The starting design is a 65-residue minibinder that lays two helices against the strands and adjoining loops of its target, large ribosomal subunit protein bL21 from Prochlorococcus marinus.

Target sequence: MADKKSSPKKENPQDKTYAIVEASGKQFWLQPNRYYDFDRCQAEVDDVLTLENVLLLNDGKDLKLGKPYVKDAKVEIKVLEHRRGPKIIVYKMRPKKKTRRKNGHRQELTRVLVQSISIGSNTKKSKAVKTTASKVESD

Starting binder sequence: GPPPSDEELEFMRQVMIVLVILLREALKEGSEEGKELIMTIMKLMRFLSRRSPRIAMEVAREAQQ

Backbone model:
């Protein structure tokens, strides 16, 4: 759990680190060691993916803005599980008559854990990122 | 989801202030590179404003001077 050891530390650059990424036409505010639900992707559980479409990044010191994406920015995520979102039922279309069918709809999601947010060429193997992240759907 | 923490709200405020400043500079420049920057800033401002409308209003007021 990301929250169980958050309080006793001194200033840690990772505590001030965040990024806004774009995935599936949506934007996500991400911080390290937290989980988020993305639209379902084809990766398998425990796969580590690298997101390159970073619109904005703060590495704990400086804020970088993309044009449209921040160069050499990486967000590493680990797939935790594939799940379906909460059931959505809409009742308010016709209050005079109950014509709504009670079929629930649940969004397909992939829960991921943000492992790191970084920028720069010091990270090794950045080229493997391109093969994994950009071709997730082509396989 | 849960509402943003006070720390997250402060980060968003700082980001929005920077984005307003950069937007003004990019609009004055009008270069081709500036077009992509403007689109990115607008996208981010829209996202952040949805996430924290109160902070977006405060930042917009400060920007009007």
């Amino acid at each position: 759990m990301a929250d169980k050891k958050s309080s006793p530390k001194k200033e840690n650059p990772q505590d001030k680190t965040y990024a806004i990424v774009e995935a599936s036409g949506k934007q996500f505010w991400l911080q390290p060691n937290r989980y988020y639900d993305f639209d379902r992707c084809q990766a398998e559980v425990d796969d580590v993916l690298t997101l390159e479409n970073v619109l904005l990044l703060n590495d704990g010191k400086d804020l970088k803005l993309g044009k449209p994406y921040v160069k050499d920015a990486k967000v590493e995520i680990k797939v935790l599980e594939h799940r379906r979102g909460p059931k959505i039922i809409v009742y308010k279309m016709r209050p005079k008559k109950k014509t709504r069918r009670k079929n629930g709809h649940r969004q397909e999601l992939t829960r991921v854990l943000v492992q790191s947010i970084s920028i720069g060429s010091n990270t090794k193997k950045s080229k493997a990122v391109k093969t994994t992240a950009s071709k997730v759907e082509s396989d | 989801g849960p509402p943003p923490s006070d720390e997250e709200l402060e980060f968003m405020r700082q980001v929005m202030i920077v984005l307003v400043i950069l937007l003004r500079e990019a609009l004055k420049e009008g270069s081709e590179e500036g077009k992509e920057l403007i689109m990115t800033i607008m996208k981010l401002m829209r996202f952040l404003s949805r996430r924290s409308p109160r902070i977006a209003m405060e930042v917009a007021r400060e920007a009007q001077q």

Binder residues E8, F11 and M12 of helix 1 and F47, L48 and R51 of helix 2 gather around target W29. Nearby, binder V15 meets target Y18, L56 and L63, while binder L44 covers target I20, L55 and L56. Binder L19, L37, T40 and I41 line the target segment from L65 to P68, and binder K43 forms a salt bridge with target E22. All structures and binding effects described here are computed predictions, not measurements.

Each mutant is built on and compared with the reference, the best design up to that point.

## Mutant 1

The combination F11M, L22E, E36Y and R51I is a large loss for predicted binding. Binder M11 keeps target Y18 and W29, and Y36 settles against target K67 and P68. However, I51 lacks the arginine's contact with target W29, and binder positions 22 and 41 lose touch with target L65. No single substitution can be blamed, and the starting design remains the reference.

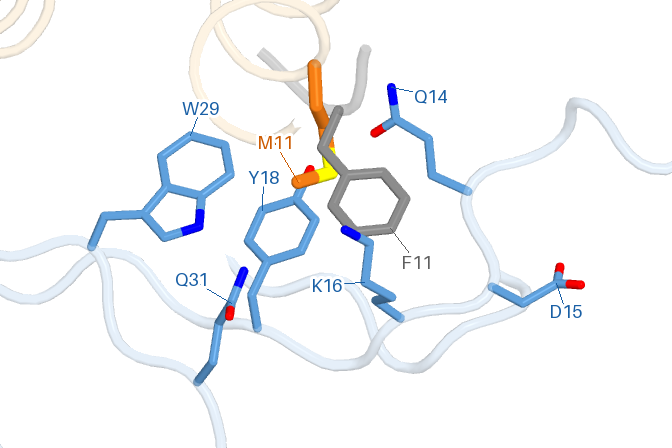
F11M beside target Q14, Y18 and W29, with the old side chain in gray, the new one in orange and target residues in blue. Throughout, dashed lines are the polar contacts of just the one model drawn; the description keeps to bonds found in a majority of the models.

## Mutant 2

The verdict on E36M is that computed binding is unaffected. On helix 2, the glutamate only grazes target K67 and P68, and methionine only grazes P68, so neither seems to contribute much. Binder R51 also leaves target W29. The substitution is not kept.

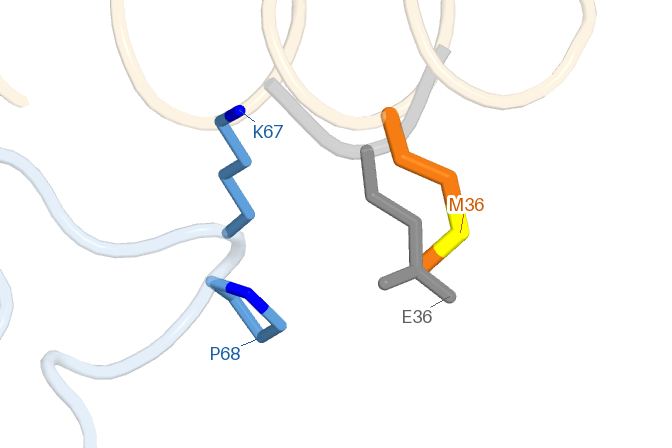
E36M beside target K67 and P68.

## Mutant 3

Predicted affinity after F47Q is sharply reduced. The phenylalanine on helix 2 lies across target I20, Q27, F28 and W29, whereas the glutamine mutant cannot be placed reliably on the target. A flexible polar amide probably cannot replace a ring on this largely nonpolar surface. F47 stays.

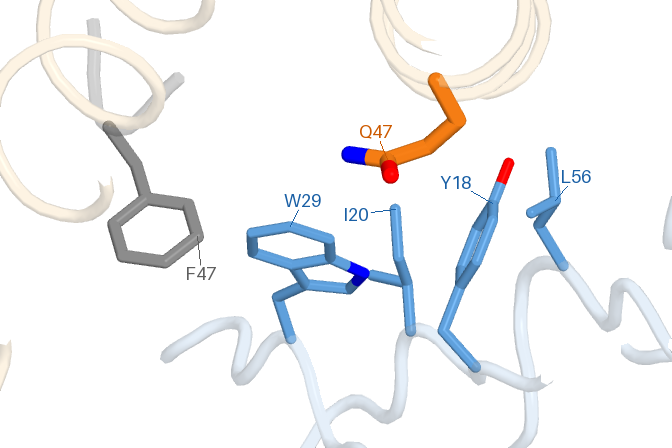
F47Q near target Y18, I20, W29 and L56, with the old binder laid onto the new pose.

## Mutant 4

In the presence of V15Y, modelled binding appears greatly diminished. Tyrosine retains the valine's contacts with target L56 and L63 but loses Y18. The binder shifts, and its F11 comes away from target Y18 and W29. The ring is probably too bulky for this site on helix 1, and it is rejected.

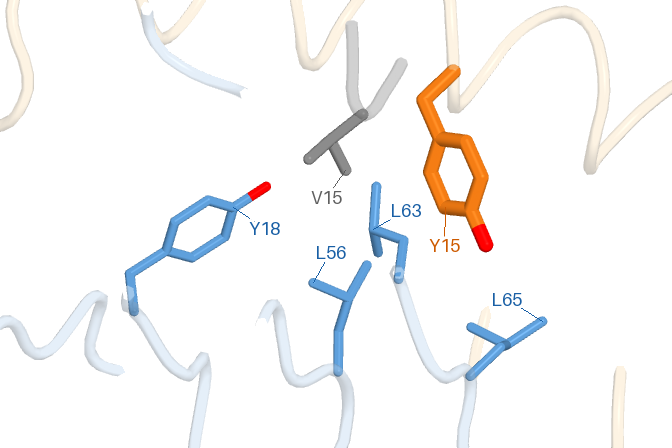
V15Y among target Y18, L56, L63 and L65.

## Mutant 5

The binder with E8Q and V15T is expected to bind about as avidly as the reference. Position 8 trades contact with target W29 for a hydrogen bond to target Q31, and T15 hydrogen-bonds to target Y18. Binder R51 also loses W29, so reduced packing may offset the new bonds. The pair is not carried forward.

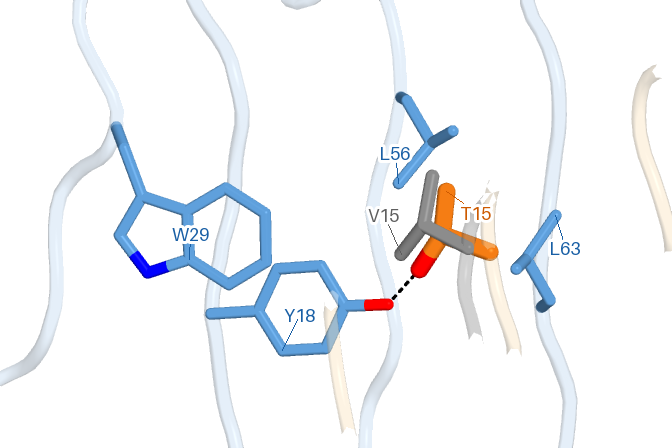
V15T among target Y18, W29, L56 and L63.

## Mutant 6

The F11M and L37A variant is predicted to bind better and becomes the reference. Methionine preserves the ring's contacts with target Y18 and W29. On helix 2, alanine keeps target K67 but gives up L65, while binder T40 gains L65 and a hydrogen bond to the backbone of target P68. A smaller residue 37 may let the helix settle against this loop, though neither substitution is tested alone.

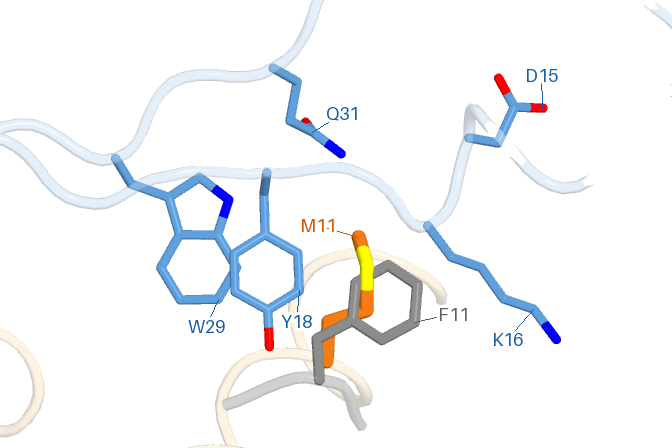
F11M beside target K16, Y18 and W29.

## Mutant 7

Together, M11W, M12Y, V15L and L48F are a loss for predicted binding. All four enlarged side chains touch target W29, and W11 also reaches target P13, K16 and Q31. Yet positions 11 and 15 both lose target Y18, binder F47 loses target I20, and a salt bridge from binder E8 to target R34 breaks. Crowding is a plausible cause, and the set is discarded.

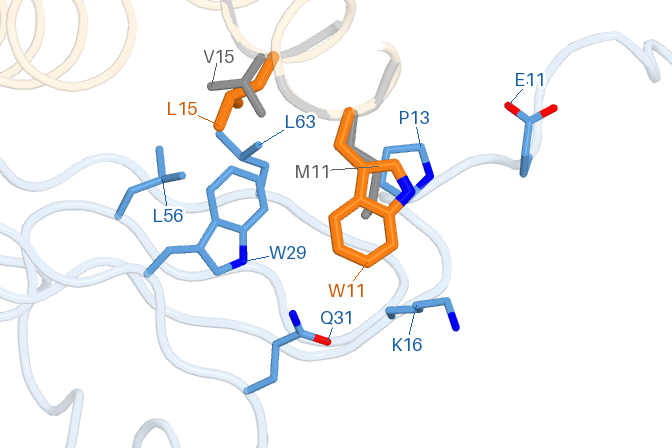
M11W and V15L near target P13, K16, W29 and L56, with the old binder laid onto the new pose.

## Mutant 8

For V15T alone, the result is improved computed binding. Valine in this reference rests against target Y18 and W29, whereas threonine hydrogen-bonds to Y18 and touches target L56. The benefit probably comes from adding a hydroxyl without adding bulk. The same bond brings no net gain in mutant 5, which differs at positions 8, 11 and 37, so context appears to matter. T15 joins the reference.

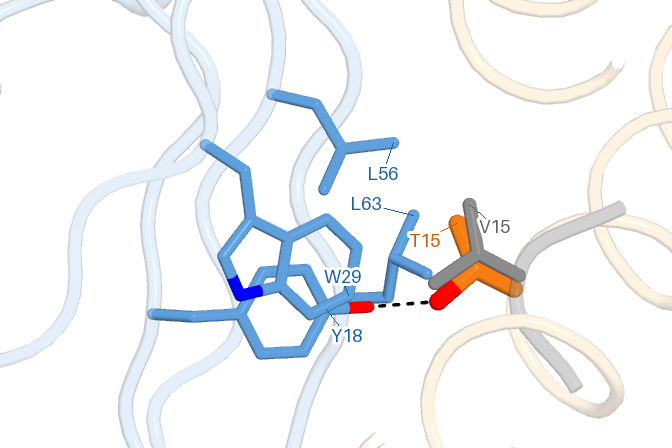
V15T with target Y18, W29, L56 and L63.

## Mutant 9

Predicted affinity after I17R, L22M, E36M and R51L is slightly improved, and all four are carried forward. Binder M22 adds target L63 to the leucine's contact with L65, and M36 adds target P68 to the glutamate's contact with K67. L51 stays on target W29, position 17 remains outside the interface, and binder R50 gains a hydrogen bond to target Q27. Broader nonpolar contact may help, but the credit cannot be divided.

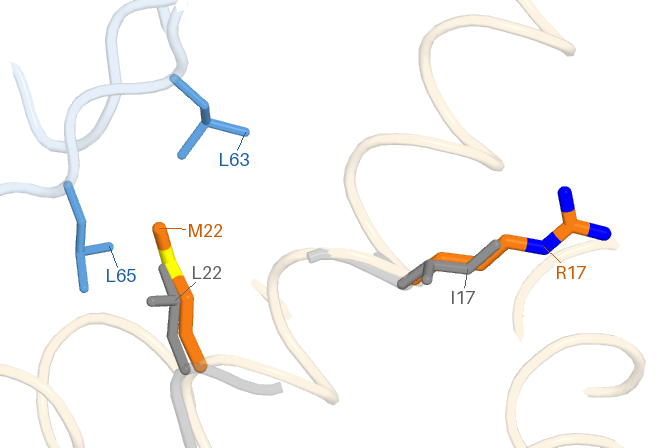
L22M and I17R, with target L63 and L65.

## Mutant 10

With L19M and K28R present, modelled binding appears unaffected. Methionine meets target L56 just as leucine does, and binder position 28, farther along helix 1, makes no lasting contact with either side chain. Both exchanges preserve the chemical character of their sites, and neither is kept.

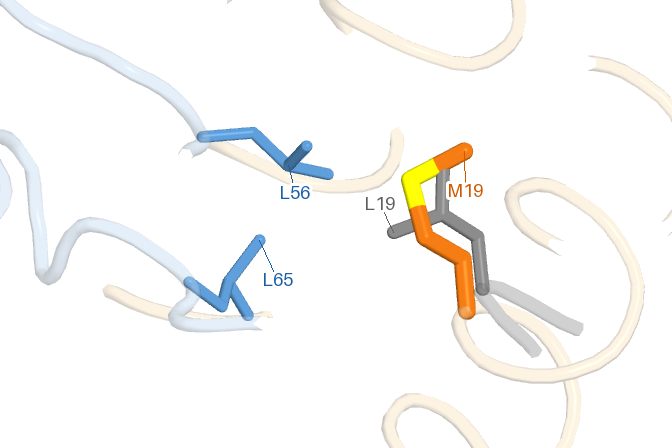
L19M beside target L56 and L65.

## Mutant 11

The binder with F47Y is predicted to bind about as tightly as the reference. Tyrosine covers the same target residues, I20, Q27, F28 and W29, and adds a hydrogen bond to the W29 backbone without evident benefit. Taken with F47Q, this suggests that the aromatic ring is what matters. The reference keeps phenylalanine.

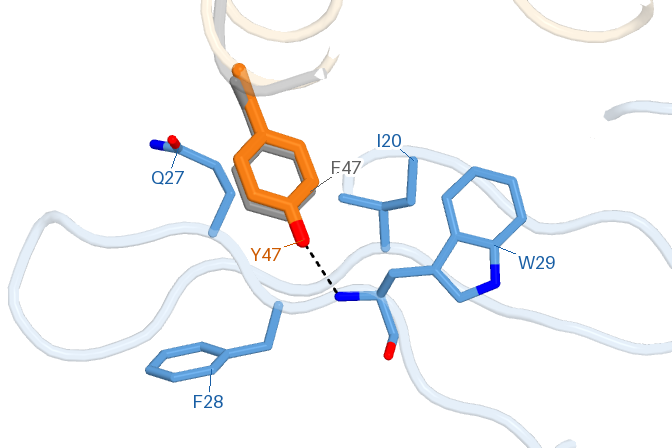
F47Y against target I20, Q27, F28 and W29.

## Mutant 12

The M22E variant shows neither gain nor loss in predicted binding and is set aside. Methionine lies against target L63 and L65, while glutamate merely brushes L65. Binder E7 picks up a hydrogen bond to target Q14. Tolerance of a charge suggests that binder position 22 sits at an exposed rim, and that glutamate there is unlikely to explain mutant 1 by itself.

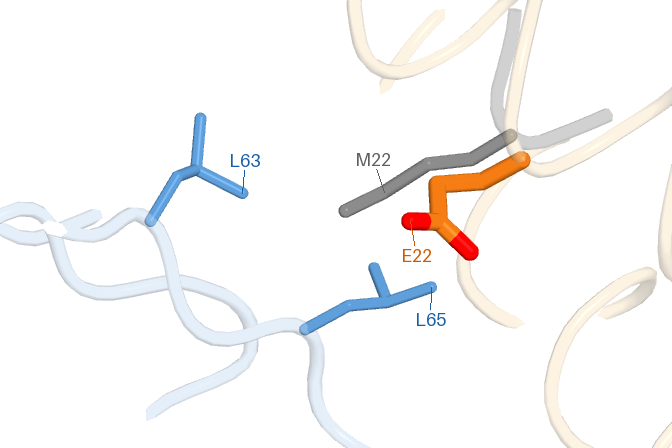
M22E beside target L63 and L65.

## Mutant 13

M22V is predicted to be binding-neutral. The shorter valine loses target L63 and scarcely reaches L65, while binder T40 exchanges its L65 contact for a hydrogen bond to the backbone of target P68. The methionine's packing again seems dispensable, and the reference is unchanged.

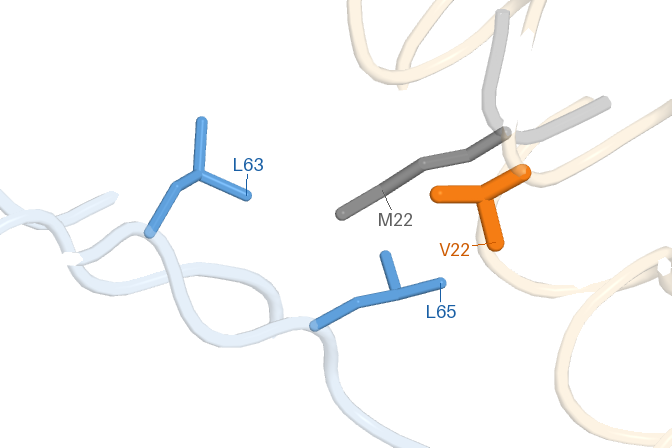
M22V beside target L63 and L65.

## Mutant 14

The outcome for T15E with T40F is far poorer computed binding, and the pair is rejected. In the reference, T15 hydrogen-bonds to target Y18, and T40 nestles against target L55, L65 and G66, bonding to the G66 backbone. The mutant has no dependable binding geometry from which to read new contacts. A buried charge at 15, an oversized ring at 40, or both could be responsible.

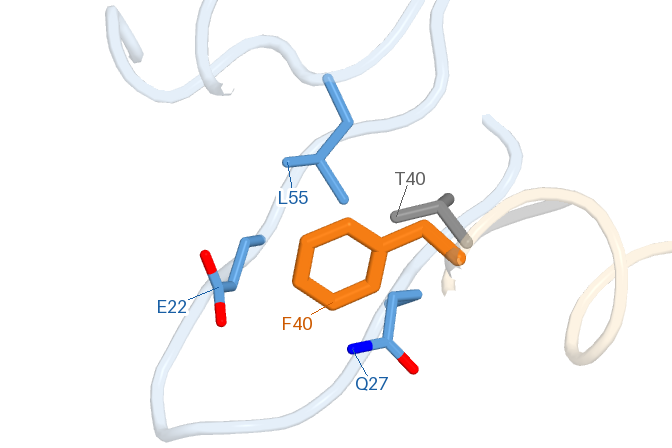
T40F near target E22, Q27 and L55, with the old binder laid onto the new pose.

## Mutant 15

Expected affinity after M22W and L51I is essentially unchanged. Tryptophan covers target L63 and L65 as methionine does, while isoleucine on helix 2 loses the leucine's contact with target W29. The rim apparently has room for a large ring, and the contact from position 51 seems inessential. Neither substitution is adopted.

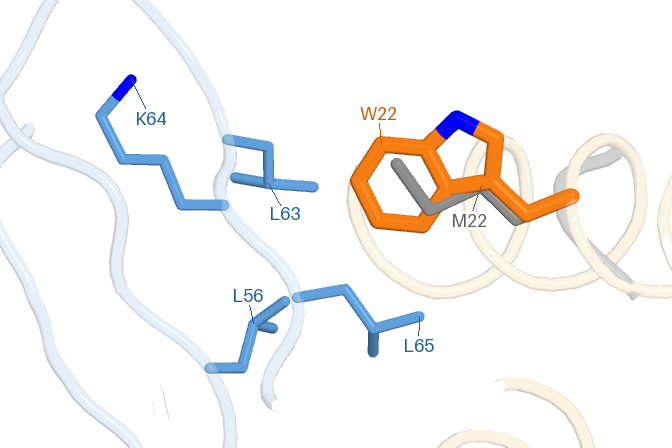
M22W near target L56, L63, K64 and L65.

## Mutant 16

In the presence of K43N, predicted binding appears unaffected. Lysine on helix 2 pairs with target E22 and touches Q27 and L55, whereas asparagine offers only a hydrogen bond to Q27, which binder R50 releases. The salt bridge may be worth little, as is common for charges exposed to water. K43 is retained.

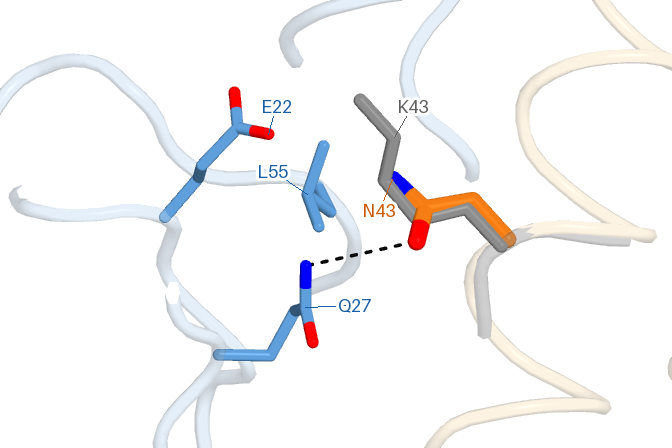
K43N beside target E22, Q27 and L55.

## Mutant 17

The binder with M22V and L51W is expected to bind less avidly than the reference and is dropped. Valine again loses target L63 and only skims L65, while W51 touches target W29 as leucine does. Binder K43 loses target L55. Because M22V alone is neutral, the cost probably lies with the tryptophan or the combination, although the contacts do not show why.

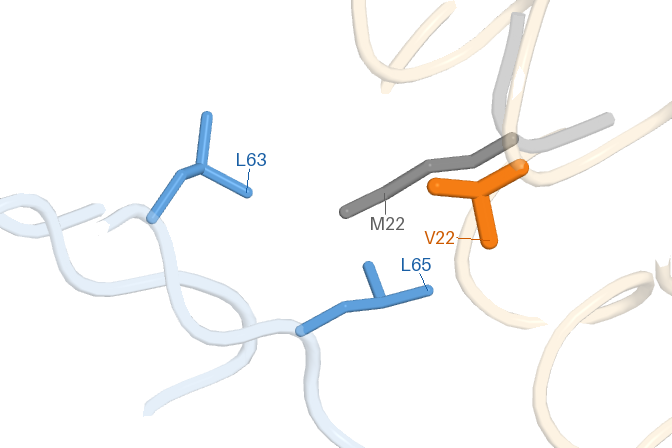
M22V with target L63 and L65.

## Mutant 18

The K35R, A37E, S49A and L51R variant brings no predicted gain or loss and is not kept. Of these helix 2 positions, 35 and 49 stay clear of the target. E37 adds target L65 to the alanine's contact with K67, R51 has only a glancing contact with target W29, and binder T40 loses L65. Position 37 therefore seems not to require a very small residue.

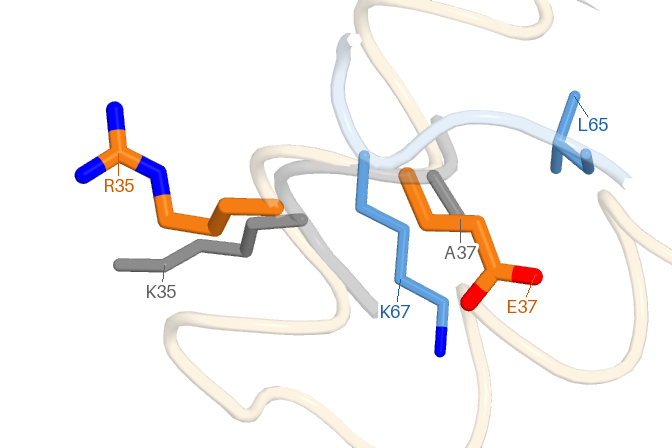
A37E and K35R, with target L65 and K67.

## The best design

Mutant 9 is the best design overall and is predicted to bind far better than the start. It carries F11M, V15T, I17R, L22M, E36M, L37A and R51L, and its interface is modelled with confidence.

Final binder sequence: GPPPSDEELEMMRQTMRVLVIMLREALKEGSEEGKMAIMTIMKLMRFLSRLSPRIAMEVAREAQQ

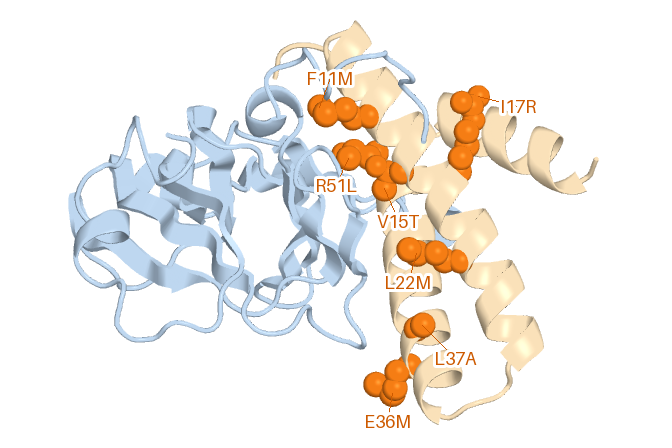
The whole final complex, with the target in pale blue, the binder in pale orange and side chains that differ from the start as orange spheres.

## What the target wants from a binder

The predictions favor a mostly nonpolar face over target I20, W29, L55, L56 and L65. Binder position 47 calls for an aromatic ring, either phenylalanine or tyrosine. Position 15 suits a small side chain, with threonine able to hydrogen-bond to target Y18. Binder M11, M12, L48 and L51 surround target W29, while L44, I41 and T40 extend the packing toward the target's G66 loop, although those three are never varied alone. Methionine at 11 and alanine at 37 are favored as a pair.

The edges are more permissive. Binder position 22 accepts charged, small or bulky residues, and the salt bridge from position 43 can be exchanged for a hydrogen bond at no predicted cost.

The predictions argue against glutamine at 47, tyrosine at 15, and glutamate at 15 combined with phenylalanine at 40. They also disfavor enlarging several residues around target W29 at once, and probably tryptophan at 51. Close fit at the center appears to matter more than added bulk.